User: The target is a histidine-containing phosphotransfer protein from Moraceae.

Target sequence: MEPNSTDPLREQLAIMRNSLLDEKMLDIHFRLLETLELENKEKPNFVEDTMNMYFESSAEKIAIFEDALENPPSDFSDLKRHIYQFKGSSGSVGAIKVMNEVVRLIECIDKGDIEGAKIVVQHIKKERDTLEGRLEPYFQVSFRSNYQKSIFDSLY

Starting minibinder: MEEIIKKIIEILEKLAKNPSLRNFVKKYIKEVKKIADDDDEDDEEKKLILEAMMFILSFILNLLESKN

The two are predicted to dock like this:
Amino acid sequence: MEPNSTDPLREQLAIMRNSLLDEKMLDIHFRLLETLELENKEKPNFVEDTMNMYFESSAEKIAIFEDALENPPSDFSDLKRHIYQFKGSSGSVGAIKVMNEVVRLIECIDKGDIEGAKIVVQHIKKERDTLEGRLEPYFQVSFRSNYQKSIFDSLY
Amino acid sequence: MEEIIKKIIEILEKLAKNPSLRNFVKKYIKEVKKIADDDDEDDEEKKLILEAMMFILSFILNLLESKN
Repeated sequence: MEPNSTDPLREQLAIMRNSLLDEKMLDIHFRLLETLELENKEKPNFVEDTMNMYFESSAEKIAIFEDALENPPSDFSDLKRHIYQFKGSSGSVGAIKVMNEVVRLIECIDKGDIEGAKIVVQHIKKERDTLEGRLEPYFQVSFRSNYQKSIFDSLY
Repeated sequence: MEEIIKKIIEILEKLAKNPSLRNFVKKYIKEVKKIADDDDEDDEEKKLILEAMMFILSFILNLLESKN
């Protein structure tokens, strides 16, 4: 149970986050980001800013994967560098479904299965886009909660 | 690889100065050790994963230190 969870919007946020954890869209690394935000009240958009940086980076990595698979290089070392970097960043923010698909991409590249790799990249894209879409309402509620608290603190 | 782990630990030590983050830091250190000790990946692959983790942690630290 979260301390200071008497605010209805904070309770709604907990319900939304627990749903994403139960569905395995996110893991405990996201909860740690939330804890950092709560402990740093001067940074009310911290989780959103971190996740948006991740989503921007992931879009760049996916574009790299798509280009390389349409124009396969003679040596996959550079592509694998980007794939492993993406595995690390996905794990760091708790994007576990995305990370699991990235592992499958590594397997395809290691076997030389270019057509399979193309399919997995589309699964990566789908899981990344689904996570982003699921987090949009979470961040909307988070913004409203922080705005209400800011108004309350300035009056009292 | 050892250089990157050292940098990650330095960032985590800065975060651990906040007592409420010490459990987070302990769990994160365990994840770093799991990656470093993984026999299924070679050192270059481990390095690339750890670099991405360091980038995320550095971004996190920069946001927390920013006065916006």

All structures and binding effects here are model predictions, not experimental findings.

Is M53S predicted to help or hurt?

Expert: It hurts. The binder's M53 lies against target G88, and with serine the model finds no reliable placement for the binder. Glycine leaves an open patch that probably takes a longer side chain to cover.

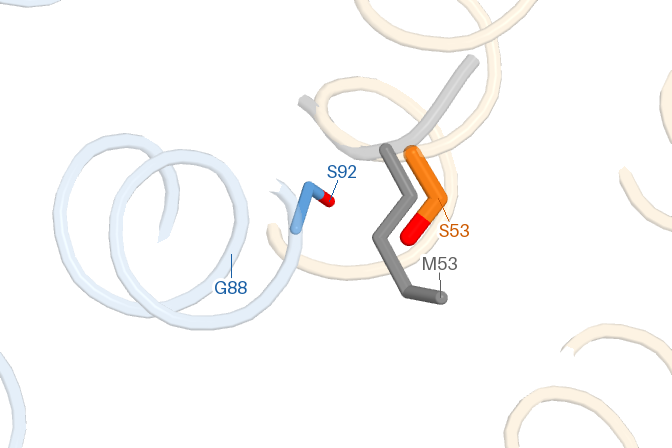
M53S near target G88 and S92, overlaid on the earlier pose, with the old side chain gray, the new one orange and target residues blue. Dashes in these pictures mark polar contacts in a single prediction; a bond that most other predictions lack is treated as absent in the text.

User: In the model, does L48H tighten or loosen the complex?

Expert: Neither. Histidine keeps the leucine's contacts with target R81 and Y84 but loses Q85, and binder I49 slips off target K87. The site seems to tolerate a polar ring, but the starting design remains the current lead.

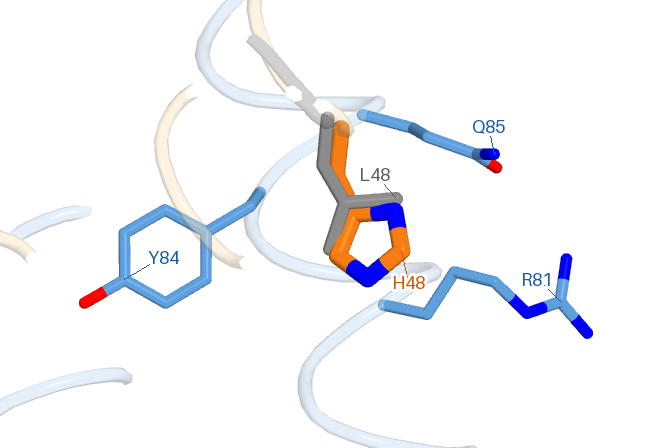
L48H with target R81, Y84 and Q85.

User: Is predicted binding preserved in the F55A variant?

Expert: No, it's reduced. F55, in the binder's third helix, rests on the target's M53, and with alanine the pose becomes uncertain. A methyl group probably cannot replace the ring's broad hydrophobic contact.

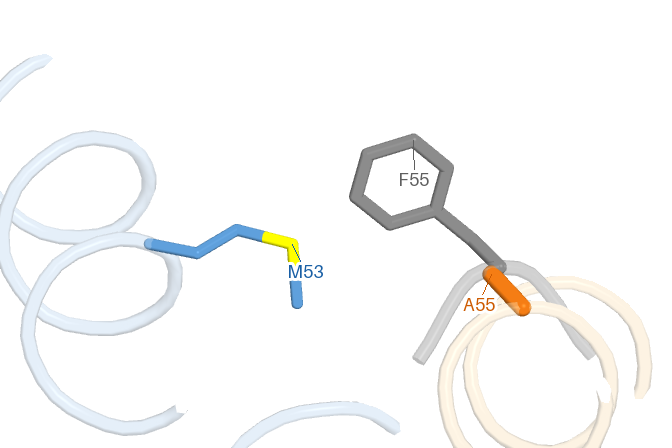
F55A with target M53.

User: Would L21N be a predicted gain or loss?

Expert: A large gain. In the binder's second helix, asparagine keeps the leucine's contact with target L36 and adds a hydrogen bond to target N40. Binder N18 also bonds to N40, and binder I60 meets target T50. An amide seems to suit this border between nonpolar and polar surface. This variant becomes the current lead.

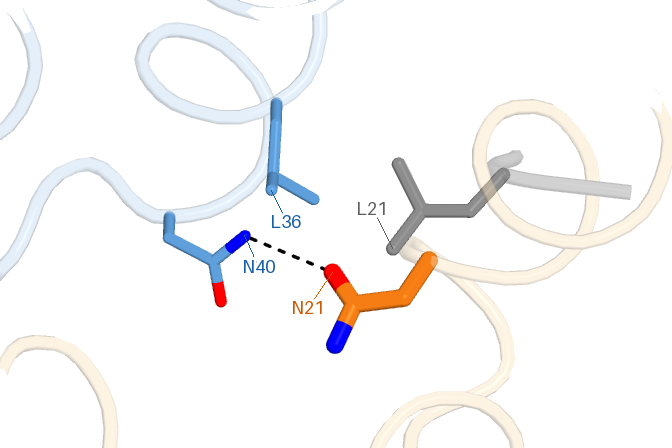
L21N with target L36 and N40.

User: Tighter or looser in the model after I49M?

Expert: Much looser. Methionine touches target Y84, K87 and G88 just as isoleucine does. Elsewhere, binder L63 gains target D49 while binder I60 loses target T50. These shifts hardly explain so large a drop, though the stiffer, branched isoleucine may fit better.

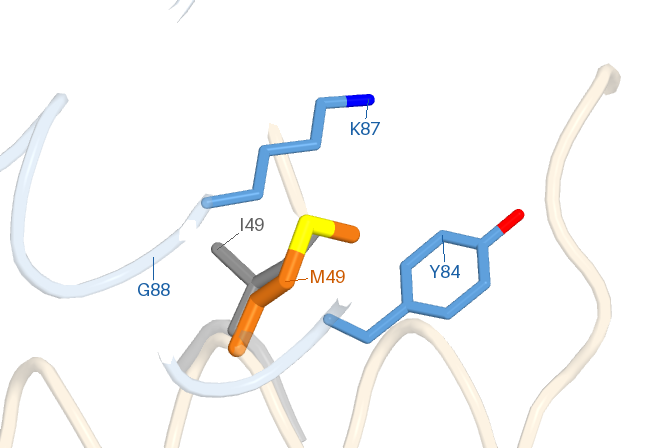
I49M with target Y84, K87 and G88.

User: Following A52T, how does predicted binding compare with the current lead?

Expert: It is far worse. Threonine keeps the alanine's contacts with target Q85, G88 and S89 and even hydrogen-bonds to the Q85 backbone. But binder I49, F55 and I56 lose contact with target G88, M53 and V93, respectively. The extra bulk probably props the helices apart.

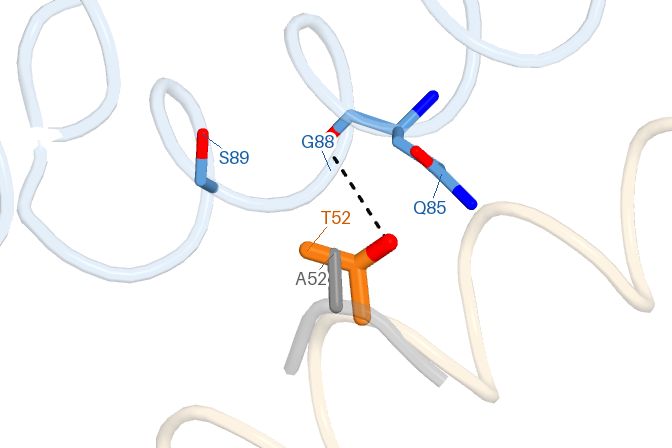
A52T with target Q85, G88 and S89.

User: Does F24L/K27R help or hurt in the prediction?

Expert: Neither. Leucine keeps target L36 but gives up the phenylalanine's contact with L32, while arginine extends the lysine's reach from L32 to target I28 and H29. Binder Y28 gains a hydrogen bond to the target's S92 backbone, but those to target N40 and H29 disappear. Gains and losses may cancel, and neither change is kept.

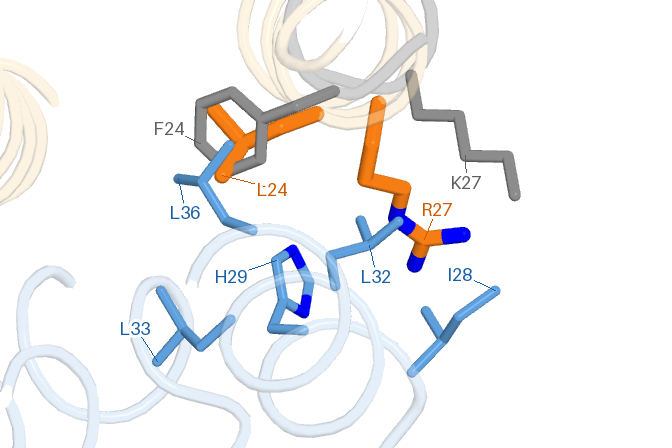
F24L/K27R with target I28, H29, L32, L33 and L36.

User: Does E41R/I56L tighten or loosen the modelled complex?

Expert: It loosens it greatly. Binder E41, in a loop, forms a salt bridge with target K87. Arginine puts a like charge there instead, and binder E45 takes over the bridge. At 56, leucine keeps target V93 but trades S89 for S92. Repulsion is a plausible cause, but the effects of the two changes cannot be separated.

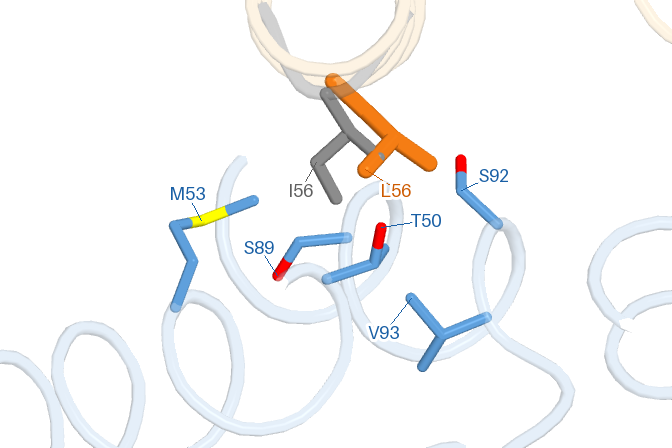
I56L with target T50, M53, S89, S92 and V93.

User: Does the E45M variant preserve predicted binding?

Expert: No, it's sharply reduced. Methionine still lies against target Y84 but cannot replace the glutamate's hydrogen bond to it. Binder I56 and I60 also lose target V93 and T50. That polar link may help hold the third helix in position.

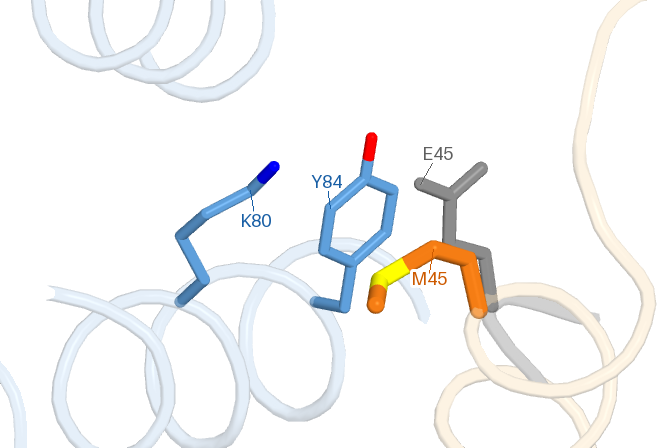
E45M with target K80 and Y84.

User: Would I56S be a gain or a loss in the model?

Expert: A large loss. Isoleucine contacts target S89 and V93, whereas serine touches only S92. Binder I49 also leaves target K87 and G88, and binder E31 loses its hydrogen bond to target H29. This design seems to depend on the isoleucine to stay seated.

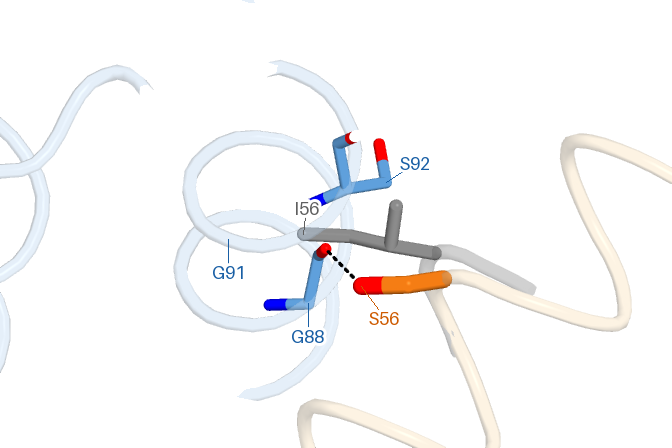
I56S with target G88, G91 and S92, the old binder overlaid on the new pose.

User: Is binding predicted to be tighter or looser after L63Y?

Expert: Tighter. Leucine, late in the third helix, touches only target F46. Tyrosine keeps that contact, reaches target K43 and D49, and hydrogen-bonds to D49. A ring with a polar tip seems well matched to an aromatic patch edged with charges, despite some contacts lost elsewhere. L63Y joins L21N in the current lead.

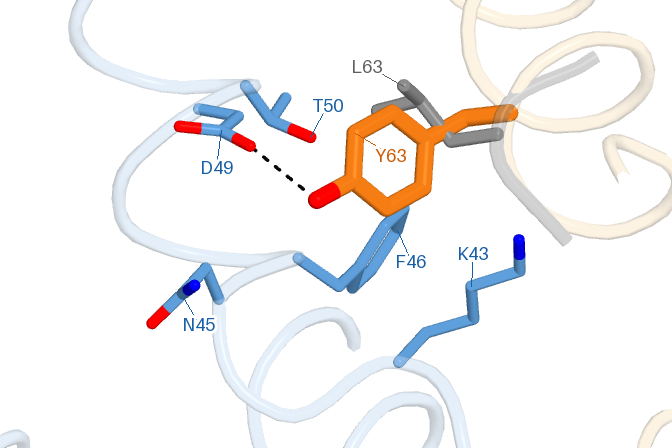
L63Y with target K43, N45, F46, D49 and T50.

User: How does A52G compare with the current lead in predicted binding?

Expert: It binds better. Glycine only grazes target Q85, G88 and S89, where alanine presses against them, but its neighbours gain. Binder E51 hydrogen-bonds to target Q85, binder M53 meets target G88, and binder F55 regains target M53. Glycine usually destabilizes a helix, but here it probably allows a closer approach. The change is carried forward.

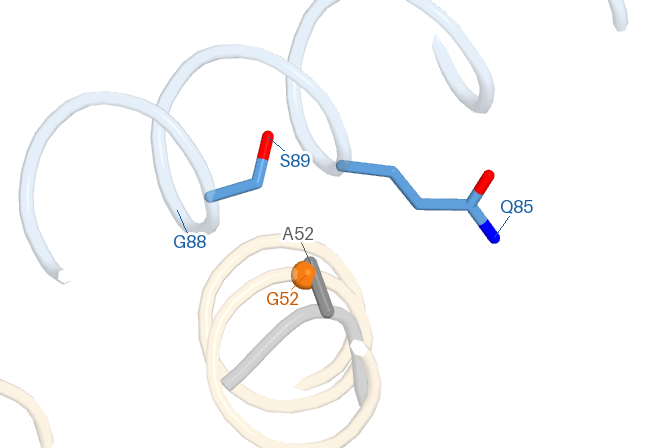
A52G with target Q85, G88 and S89.

User: Is G52Y expected to help or hurt?

Expert: It hurts badly. Tyrosine makes contact with target K61, Q85 and S89, but binder E51 loses its hydrogen bond, and binder F55 and I56 lose target S57 and V93. As with threonine, bulk here appears to cost the neighbours more than it contributes.

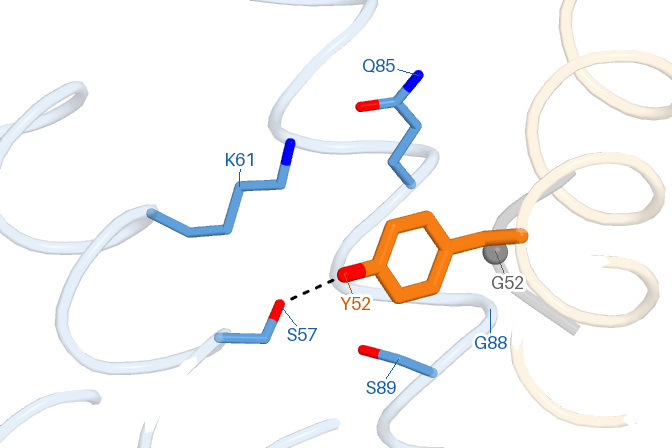
G52Y with target S57, K61, Q85, G88 and S89.

User: Does M53Q tighten or loosen the computed complex?

Expert: Neither. Like the binder's methionine, glutamine covers target G88, and it adds a hydrogen bond to that residue's backbone and a contact with target S92. Given the serine result, length may matter more here than hydrophobicity. The current lead keeps methionine.

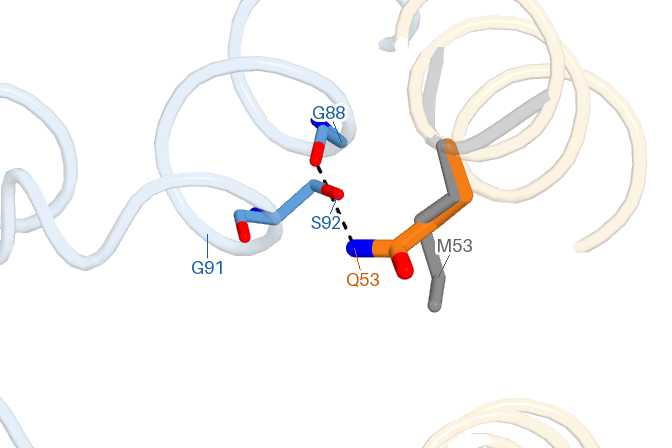
M53Q with target G88, G91 and S92.

User: Is predicted binding preserved with E31H/E41Y?

Expert: Preserved and improved. Histidine touches and hydrogen-bonds to target H29, as the glutamate does. Tyrosine replaces the salt bridge to target K87 with packing against both K87 and Y84, so a negative charge at 41 appears dispensable. Neither change can be credited alone, and both enter the current lead.

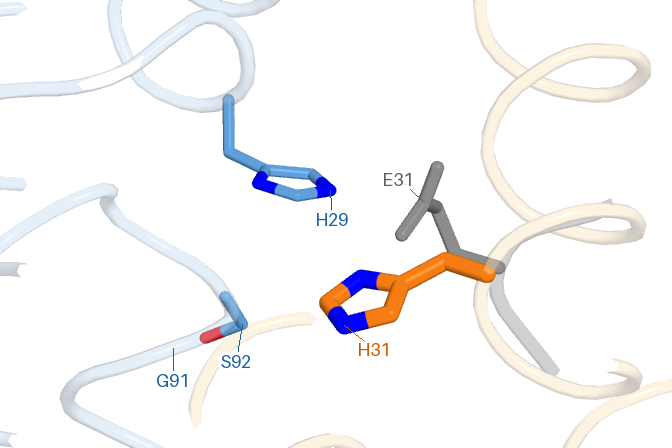
E31H with target H29, G91 and S92.

User: On this current lead, would I56S be a predicted gain or loss?

Expert: Neither one. Serine gives up the isoleucine's packing against target M53, Y54, S89, S92 and V93 and hydrogen-bonds to S92, while binder F55 loses target S57. The same change is very costly in the earlier design, so the new bond or the changes adopted since may compensate. Isoleucine stays.

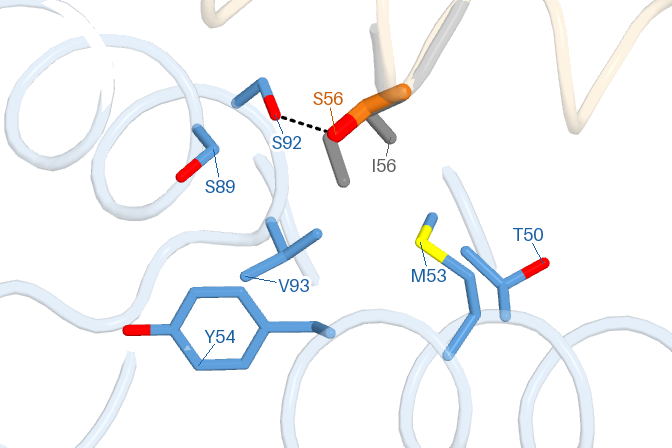
I56S with target T50, M53, Y54, S89, S92 and V93.

User: Tighter or looser modelled binding after L64F?

Expert: Neither, really. Both side chains contact target L36, N40, K43 and F46. Binder Y28 and the Y63 backbone gain hydrogen bonds to target S92 and K43, respectively, while binder S66 loses one to K43. The site seems to have room for a ring without rewarding it, and leucine stays.

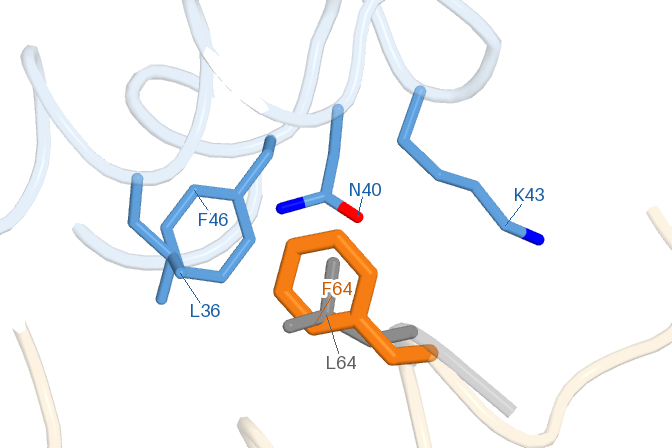
L64F with target L36, N40, K43 and F46.

User: Following F59L, how does the modelled binder compare with the current lead?

Expert: It binds comparably. Phenylalanine spans target D49, T50 and M53, while leucine reaches only M53, and binder F55 and I56 lose that methionine too. The contacts don't explain why this costs so little. The change is not kept.

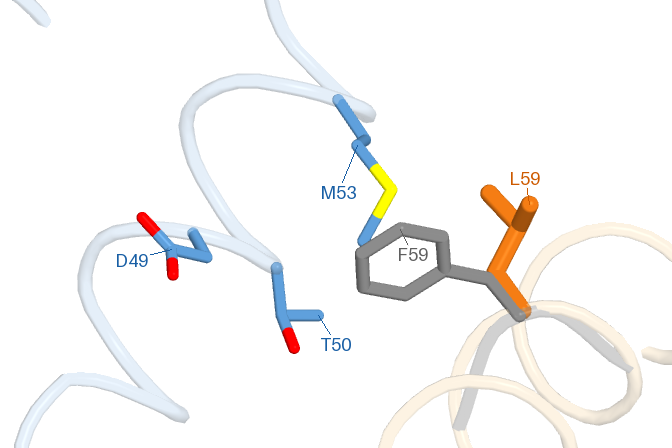
F59L with target D49, T50 and M53.

User: Does S66W help or hurt predicted binding?

Expert: Neither. In the binder's tail, serine hydrogen-bonds to target K43 through both side chain and backbone. Tryptophan keeps only the backbone bond and finds no new partner, suggesting that this side chain matters little. Serine stays.

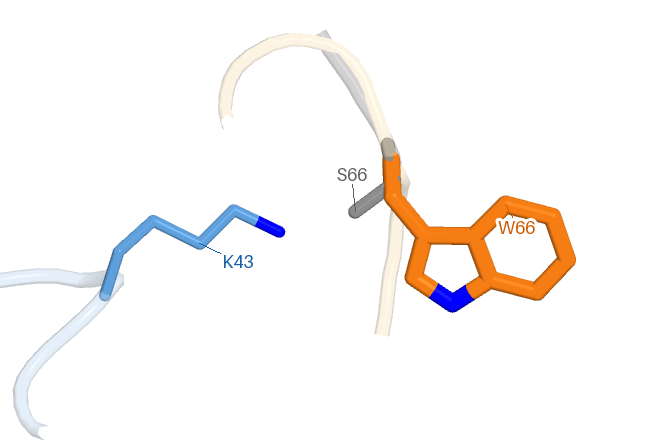
S66W with target K43.

User: Which design is best overall?

Expert: The one carrying L21N/E31H/E41Y/A52G/L63Y. It is predicted to bind far better than the starting design, and its interface is modelled with confidence.

Final sequence: MEEIIKKIIEILEKLAKNPSNRNFVKKYIKHVKKIADDDDYDDEEKKLILEGMMFILSFILNYLESKN

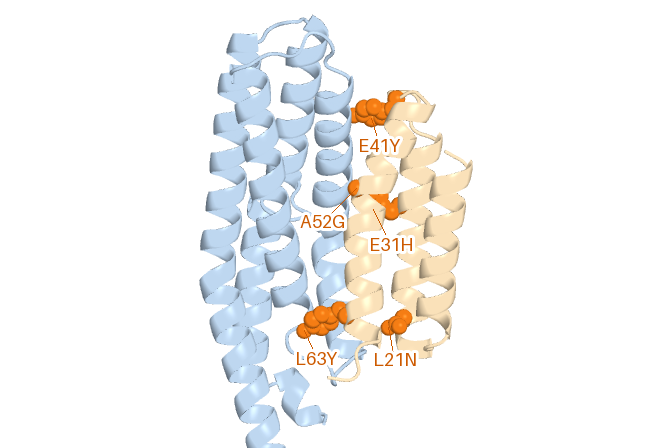
The final complex, with the target pale blue, the binder pale orange and side chains that differ from the start as orange spheres.

User: What does this target want from a binder?

Expert: The predictions favor a helix lying close against target Q85, G88 and S89, with minimal bulk at binder position 52, where glycine does best. Around it they favor isoleucine at 49, a long side chain at 53 over target G88, and phenylalanine at 55 near the target's M53. Isoleucine is the safer choice at 56, although its importance depends on the rest of the design.

Toward the edges, they favor side chains that both pack and hydrogen-bond: asparagine at 21 for target L36 and N40, glutamate at 45 for target Y84, and tyrosine at 63 for target F46 and D49. Histidine at 31 and tyrosine at 41 are favored as a pair. Binder positions 48, 59, 64 and 66 tolerate the alternatives tried.

The predictions argue against enlarging 52, cutting 53 or 55 down to a small residue, placing methionine at 45 or 49 and, less certainly, putting a positive charge beside target K87.